Target, an anti-sigma factor antagonist from unclassified Spirochaetota: MEKMDNLDIVQEKKDGIHIVRLDGVLDSSTCMNFGVVFNAIAEKSELLLILDLKKLKYINSVGIGTIVSNIRKIQNADGKACFYQVSDEVKHVFDLTGLSNIFFFFDDEASAVNFLSQS

Starting binder, a nanobody (VHH): EVQLVESGGGLVQAGGSLRLSCAASGFTVGSRVMYWYRQAPGKEREWVAAINALGEASYADSVKGRFTISRDNSKNTVYLQMNSLKPEDTAVYYCNVNARDSGGVLGTYWGQGTQVTVSS

The two are predicted to dock like this:
């Protein structure tokens, strides 16, 4: 298992929905790489995004801030996003920041897709 | 202790209406995202509606325009108003939340469900 800068980002597009899958650690050491990838995706108009956190092992407040900043860019461009398969440990970090009160989380892909497919 | 109790289900003719309630205890409904799911016999559980702390609601395509999620913070209760019911809406309906227990431990909670049966 690689430590520093160990964030693998897999992108997939399915039926007009972007799926970004994070594997590893999202913190101050990896947030720049995430921001570059996410920024390139968010420049597309009307982005529909599933952020798949199934394999996300760790996130801190810097990582949370990076996610929030980029989701706001999506929303400002008339896009929509939700979270998929977020572990209890990661949800805890979202909850400490109050963001779990605003963002939508799903444990199954069909529900996440359905959430985004509304016009 | 976090608990969710659904009620208001029943038997109704197609085209009819029902209002489901999810009475919550052990956490504040208005501070969480509250979800409704349903499960028909022989099918996987599917998401129906959700409402976040800002009052923003979202719906599955199959129920949009017919169902309305709402909440009453003074009663610590979430509602699902179901109009223009169809036989395919027949299912057990569950409410769901991620909330902290009395020890501060975040968990996922489901109610026991309430049966909705729409006669053809």
């Amino acid at each position: 298992m690689e430590k520093m800068d160990n964030l693998d980002i897999v992108q997939e597009k399915k039926d007009g929905i972007h799926i970004v899958r994070l594997d590893g650690v999202l913190d101050s050491s990896t947030c720049m790489n995430f921001g570059v990838v996410f920024n390139a995706i968010a420049e597309k108009s009307e982005l529909l995004l599933i952020l798949d956190l199934k394999k996300l092992k760790y996130i801190n407040s810097v990582g949370i801030g990076t996610i929030v900043s980029n989701i706001r860019k999506i929303q400002n461009a008339d896009g929509k996003a939700c979270f998929y398969q977020v572990s209890d440990e990661v949800k805890h970090v979202f909850d400490l920041t109050g963001l779990s009160n605003i963002f939508f989380f799903f444990d199954d892909e069909a529900s996440a897709v359905n959430f985004l497919s509304q016009s | 202790e976090v608990q969710l109790v659904e009620s208001g289900g029943g038997l109704v003719q197609a085209g009819g209406s029902l209002r489901l309630s999810c009475a919550a205890s052990g956490f504040t409904v208005g501070s969480r995202v509250m979800y409704w799911y349903r499960q028909a016999p022989g099918k996987e559980r599917e998401w129906v509606a959700a409402i976040n702390a800002l009052g923003e609601a979202s719906y599955a395509d199959s129920v949009k325009g017919r169902f309305t999620i709402s909440r009453d913070n003074s009663k610590n209760t979430v509602y699902l108003q179901m109009n223009s019911l169809k036989p395919e809406d027949t299912a057990v309906y569950y409410c769901n939340v991620n909330a902290r227990d009395s020890g501060g431990v975040l968990g996922t909670y489901w109610g026991q469900g309430t049966q909705v049966t729409v006669s053809s």

Residues are numbered sequentially along each chain, not by an antibody scheme. The site spans the target's helical residues Lys91, His92, Asp95, Asn101 and Ile102, the strand from Phe104 to Phe106, and a later helix bearing Asn114 and Phe115. The binder meets it with all three CDR loops and with framework residues, including Trp47.

Every structure and outcome here is computed, and none has been confirmed by experiment. Each design mutates the working design, the best binder so far, and is compared with it.

## Design 1: position 108

Can Thr108Asn be made without an expected loss of binding?

Prediction: Yes, binding should improve.

In the binder's CDR3, Thr108 only grazes target Asp88 and Lys91, and Asn108 makes no lasting contact, so the contacts do not explain the gain. Thr108Asn enters the working design.

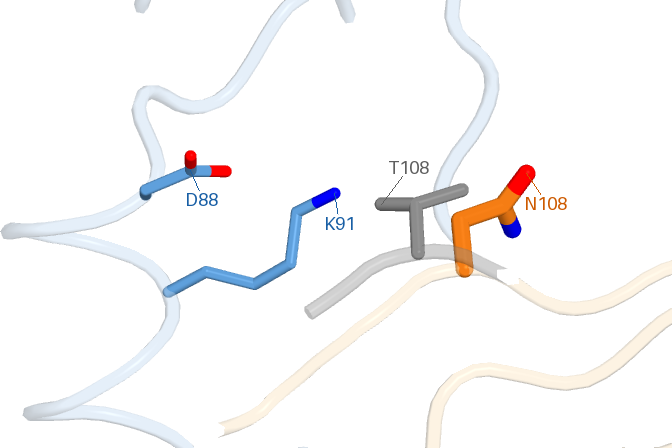
Thr108Asn near target Asp88 and Lys91, with the old side chain gray, the new one orange and target residues blue. Dashes in these pictures mark polar contacts in a single prediction; the text counts only contacts that most of the models share.

## Design 2: positions 35 and 106

If built, would the Tyr35Phe, Leu106Tyr variant beat the working design at binding?

Prediction: Probably not; it would fall far short.

The binder's Tyr35, in CDR1, hydrogen-bonds to the backbone of target Phe105 and rests against Phe106, while Leu106 in CDR3 lies against target Lys91 and Asp95. The variant cannot be placed reliably on the target. The missing hydroxyl or the bulkier residue at 106 could be responsible, and both mutations are dropped.

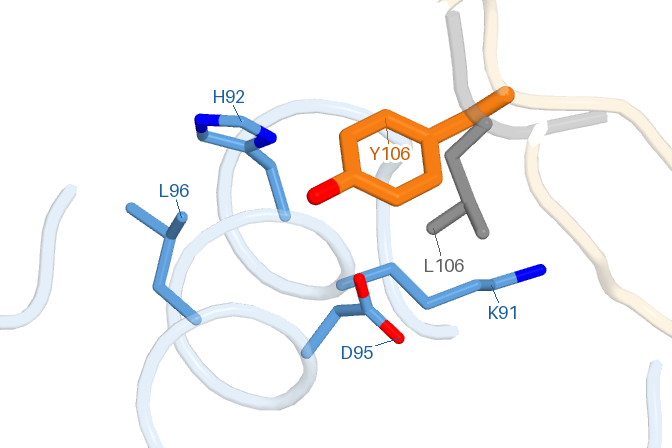
Leu106Tyr, laid onto the earlier design's pose, with target Lys91, His92, Asp95 and Leu96.

## Design 3: positions 33 and 35

Is the Val33Asn, Tyr35Thr variant a stronger or weaker binder than the working design?

Prediction: Much weaker.

The binder's Val33, in CDR1, sits against target Asn101 and Phe104. Asparagine makes that spot polar, and threonine is probably too short to reach the target strand as Tyr35 does. No dependable pose emerges to test either idea, and neither mutation is kept.

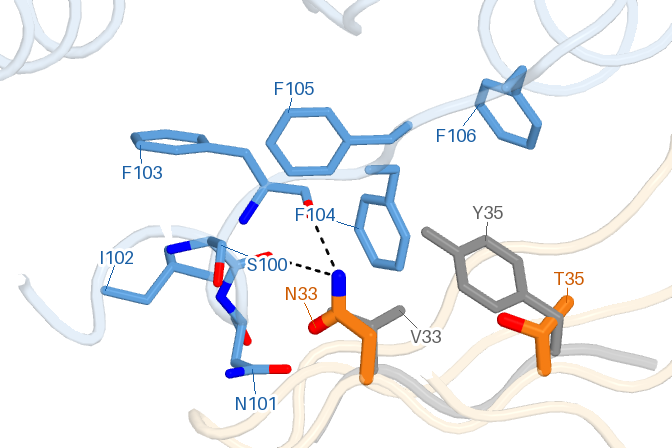
Val33Asn and Tyr35Thr beside the target stretch from Ser100 to Phe106.

## Design 4: positions 31 and 98

Will Ser31Leu with Asn98Trp let the binder engage the target more strongly?

Prediction: Yes, more strongly.

Binder position 31, in CDR1, keeps its backbone hydrogen bond to target Asn101. In CDR3, Asn98 only brushes target Lys91 in the working design, whereas Trp98 packs against it. A broad ring suits lysine's long hydrocarbon stem, which may explain the gain, though the mutations are not tested apart. Both are carried forward.

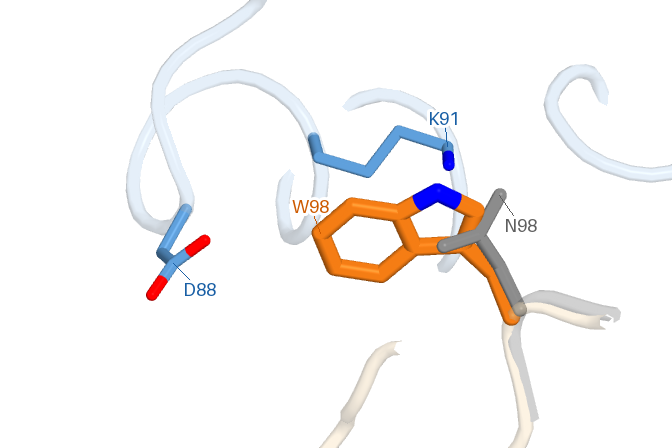
Asn98Trp with target Asp88 and Lys91.

## Design 5: positions 58, 59 and 100

What do Ser58Ile, Tyr59Asn and Arg100Val together mean for target engagement?

Prediction: Probably weaker engagement.

In the binder's CDR2, Ile58 still touches target Phe115 but loses serine's hydrogen bond to Lys80, and Asn59 gives up a faint contact with target Asn114. In CDR3, Arg100 hydrogen-bonds to target His92 and forms a salt bridge with Asp95; short, uncharged valine does neither. The lost polar bonds are a plausible cause, and the working design stands.

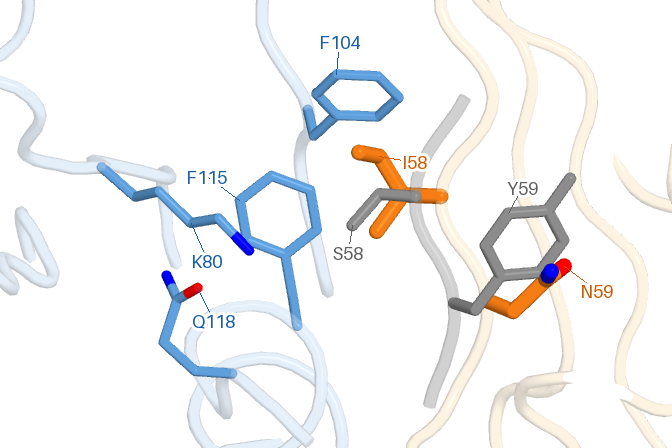
Ser58Ile and Tyr59Asn with target Lys80, Phe104, Phe115 and Gln118.

## Design 6: positions 56 and 98

Can Glu56Asp and Trp98Gln be made without an expected loss of binding?

Prediction: No, binding likely drops sharply.

Either acid at binder position 56, in CDR2, only skims target Phe104. Gln98 trades the ring's packing on target Lys91 for a hydrogen bond, and the binder's Leu106 loses contact with target Asp95. This suggests that an exposed hydrogen bond is a poor substitute for covering the lysine. The pair is discarded.

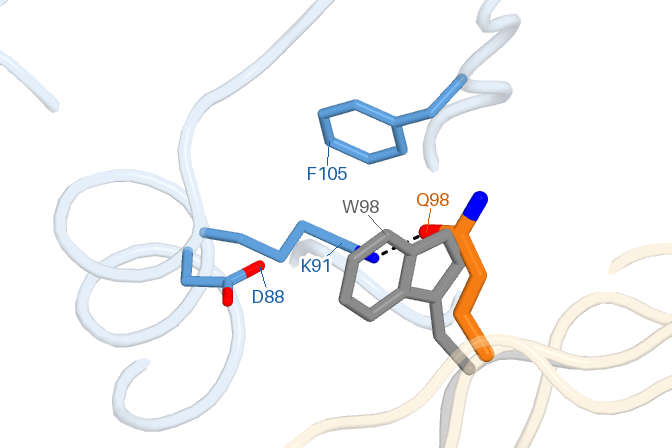
Trp98Gln with target Asp88, Lys91 and Phe105.

## Design 7: position 31

If built, would the Leu31Arg variant beat the working design at binding?

Prediction: Probably not; they would be about even.

Both residues hydrogen-bond to target Asn101 through the binder's backbone, which may be why exchanging a greasy side chain for a charged one matters so little. Leu31 stays.

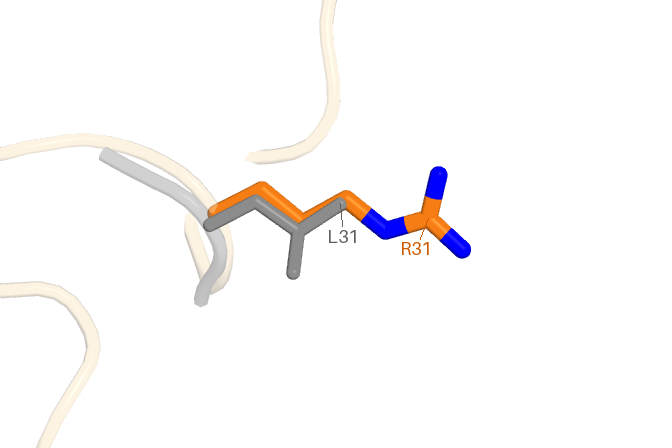
Leu31Arg, with no target residue close enough to be drawn.

## Design 8: positions 31, 33 and 98

Is the Leu31Tyr, Val33Pro, Trp98Leu variant a stronger or weaker binder than the working design?

Prediction: Weaker by a wide margin.

The binder's Tyr31 loses the backbone bond to target Asn101. Pro33 keeps valine's contacts and adds target Ser100, Leu98 still lies against target Lys91, and binder Tyr35 gains target Phe104. These contacts hardly explain so large a fall, though proline may strain CDR1 and leucine offers less surface than tryptophan. None is retained.

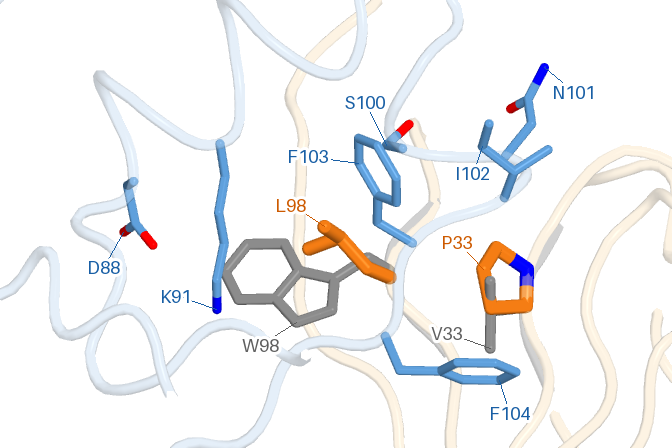
Val33Pro and Trp98Leu with target residues including Lys91, Ser100, Asn101 and Phe104.

## Design 9: positions 35 and 59

Will Tyr35Phe with Tyr59Trp let the binder engage the target more strongly?

Prediction: No, far less strongly.

The binder's Phe35 still rests on target Phe106 but has no hydroxyl to bond with the Phe105 backbone. Position 59 merely shifts a glancing contact from target Asn114 to Gln118. The lost hydrogen bond looks the likelier cause, and both tyrosines remain.

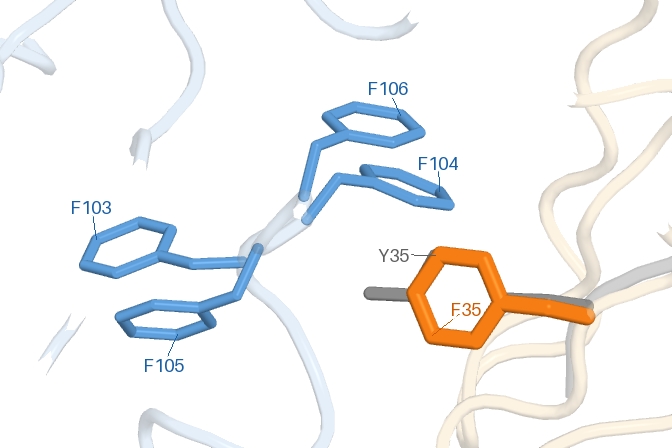
Tyr35Phe beside the target stretch from Phe103 to Phe106.

## Design 10: positions 31, 32 and 53

What do Leu31Ser, Arg32His and Ala53Thr together mean for target engagement?

Prediction: Engagement probably weakens.

In CDR1, the binder's Ser31 loses the backbone bond to target Asn101, and the shorter, mostly neutral His32 gives up arginine's salt bridge with target Asp95. In CDR2, Thr53 keeps alanine's contacts with target Asn101 and adds a hydrogen bond to its backbone, apparently too little to compensate. All three are set aside.

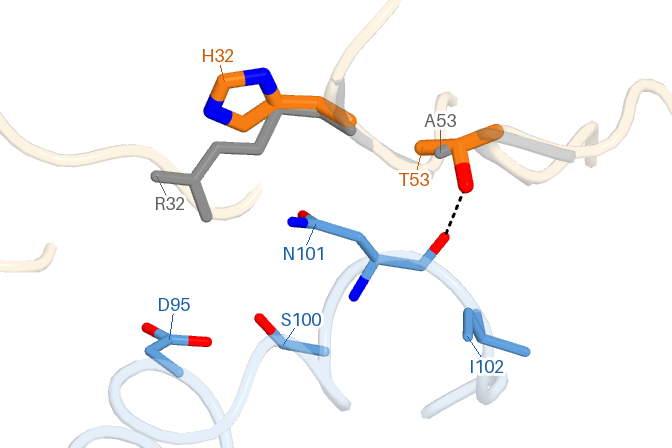
Ala53Thr and Arg32His with target Asp95, Ser100, Asn101 and Ile102.

## Design 11: positions 35 and 58

Can Tyr35Val and Ser58Met be made without an expected loss of binding?

Prediction: No, binding likely falls steeply.

Valine lacks the ring and hydroxyl that the binder's Tyr35 presents to the target strand, and methionine is poorly suited to replace serine's hydrogen bond to target Lys80. The modelled placement is too uncertain to give new contacts, and the working design is unchanged.

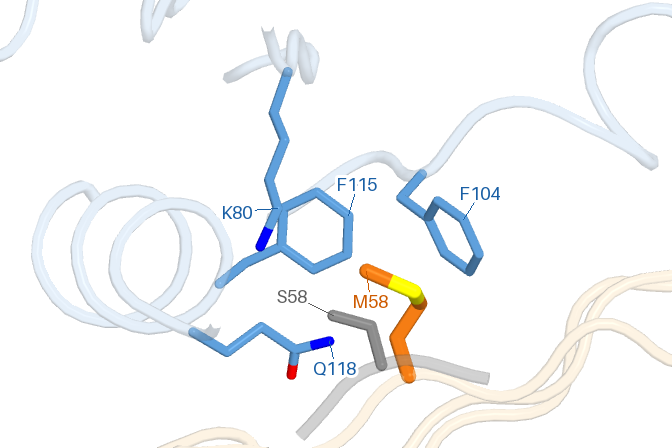
Ser58Met with target Lys80, Phe104, Phe115 and Gln118.

## Design 12: positions 35 and 108

If built, would the Tyr35Phe, Asn108Asp variant beat the working design at binding?

Prediction: Probably not; it would trail far behind.

The binder's Phe35 again lacks the bond to target Phe105. Asp108 puts a negative charge near target Asp107, which asparagine at most grazes, and the two may repel. New hydrogen bonds from binder Ser58 and Tyr59 to target Gln118, and packing of binder Trp98 on target Val86, do not rescue the design. Neither mutation is kept.

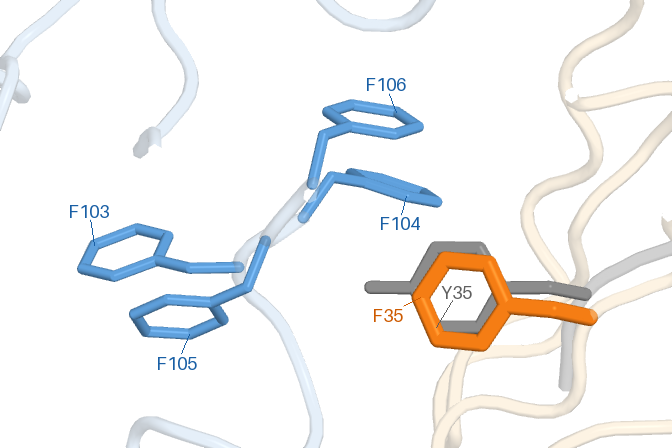
Tyr35Phe with target Phe103, Phe104, Phe105 and Phe106.

## Design 13: positions 58 and 105

Is the Ser58Asn, Val105Ile variant a stronger or weaker binder than the working design?

Prediction: Stronger.

Like serine, the binder's Asn58 hydrogen-bonds to target Lys80 and lies against Phe115. Binder position 105, in CDR3, has no persistent target contact with either side chain. The longer amide may meet the lysine more comfortably, but the contacts leave the gain unexplained. Both mutations join the working design.

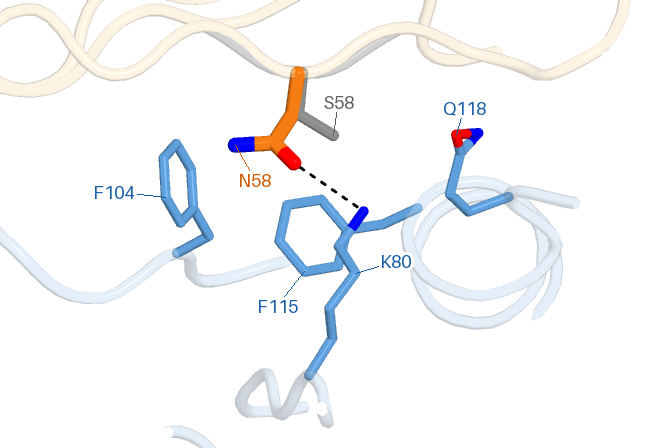
Ser58Asn with target Lys80, Phe104, Phe115 and Gln118.

## Design 14: positions 31, 34 and 56

Will Leu31Arg, Met34Arg and Glu56Asp let the binder engage the target more strongly?

Prediction: Yes, engagement should strengthen.

The binder's Arg31 now only brushes target Asn101, losing the backbone bond. Position 34, in CDR1, stays off the interface, and Asp56 skims target Phe104 as glutamate does. Binder Arg32, however, gains a hydrogen bond to target Ser100, so a small shift of CDR1 may be at work. All three are carried forward, with none singled out for credit.

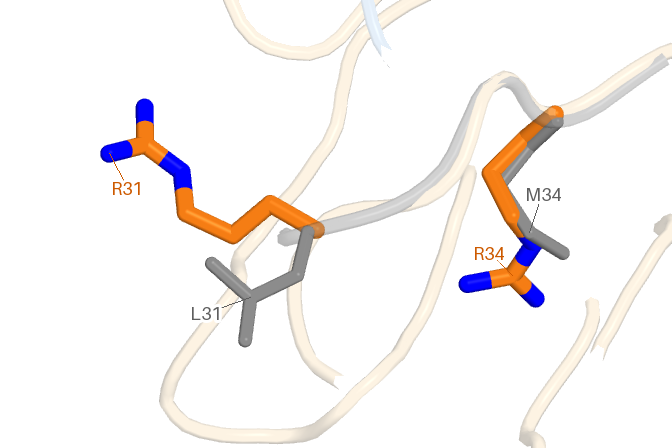
Leu31Arg and Met34Arg, with no target residue near enough to be drawn.

## Design 15: positions 52 and 100

What do Asn52Trp and Arg100Tyr together mean for target engagement?

Prediction: Probably much weaker engagement.

The binder's Asn52, in CDR2, hydrogen-bonds to the backbone of target Ile102 and nestles against Ile102 and Phe104. Tryptophan may be too large there, and Tyr100 cannot form a salt bridge with target Asp95. The variant finds no trustworthy pose and is dropped.

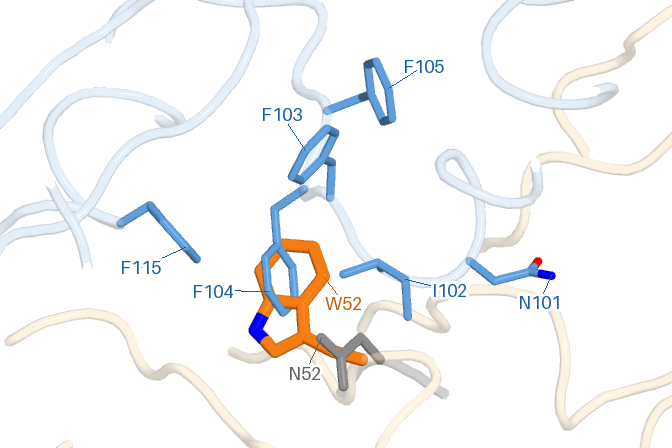
Asn52Trp, laid onto the earlier design's pose, with target Asn101 to Phe105 and Phe115.

## Design 16: positions 31, 52 and 100

Can Arg31Val, Asn52Met and Arg100Tyr be made without an expected loss of binding?

Prediction: No, a large drop is likely.

Binder position 31 remains marginal. Met52 keeps the packing but loses the bond to target Ile102, and binder Ala53 and Leu54 lose their hold on target Asn101 and Ile102. Tyr100 bonds to the backbone of target Lys91, Phe94 and Asp95 and packs along that helix, but forfeits the salt bridge. These and other new contacts seem not to offset the losses, and the mutations are not kept.

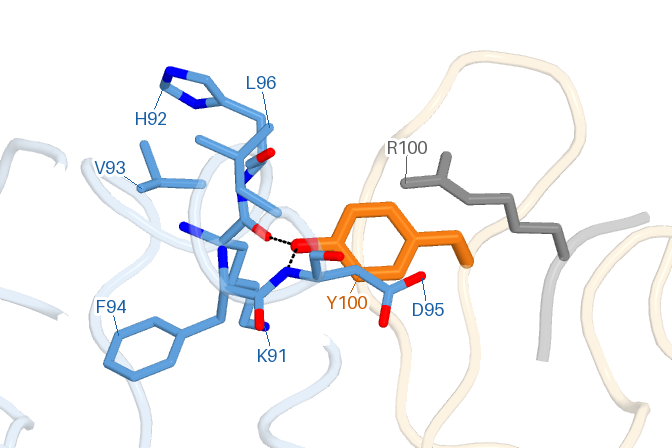
Arg100Tyr beside the target stretch from Lys91 to Leu96.

## What the predictions favor

The best binder overall is Design 14: EVQLVESGGGLVQAGGSLRLSCAASGFTVGRRVRYWYRQAPGKEREWVAAINALGDANYADSVKGRFTISRDNSKNTVYLQMNSLKPEDTAVYYCNVWARDSGGILGNYWGQGTQVTVSS

It differs from the start by Ser31Arg, Met34Arg, Glu56Asp, Ser58Asn, Asn98Trp, Val105Ile and Thr108Asn. Its predicted binding is far better, and its interface is modelled with confidence.

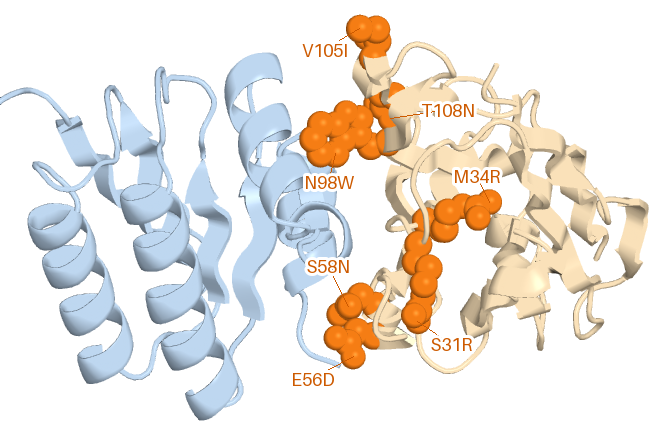
The final complex, with the target pale blue, the binder pale orange and side chains that differ from the start as orange spheres.

Because most mutations come in groups, these preferences are inferences. The predictions favor binder side chains that hydrogen-bond to the target's backbone: Tyr35 to Phe105 and Asn52 to Ile102. Every design that replaces either fares far worse. Around them, binder Val33, Ala50 and Leu54 supply nonpolar packing on target Ile102 and Phe104, and Trp47, never varied, covers target Phe106 and Phe115.

Near the target's charges, the predictions favor arginines at binder positions 32 and 100 for Asp95, a large aromatic ring at 98 for Lys91, and a small polar residue at 58, serine or asparagine, for Lys80. Binder positions 31 and 56 appear more forgiving.

The changes to avoid in the binder are removing the Tyr35 hydroxyl, replacing either of those arginines, shrinking Trp98, putting a hydrophobic residue at 52 or 58, and placing an acid at 108, close to target Asp107.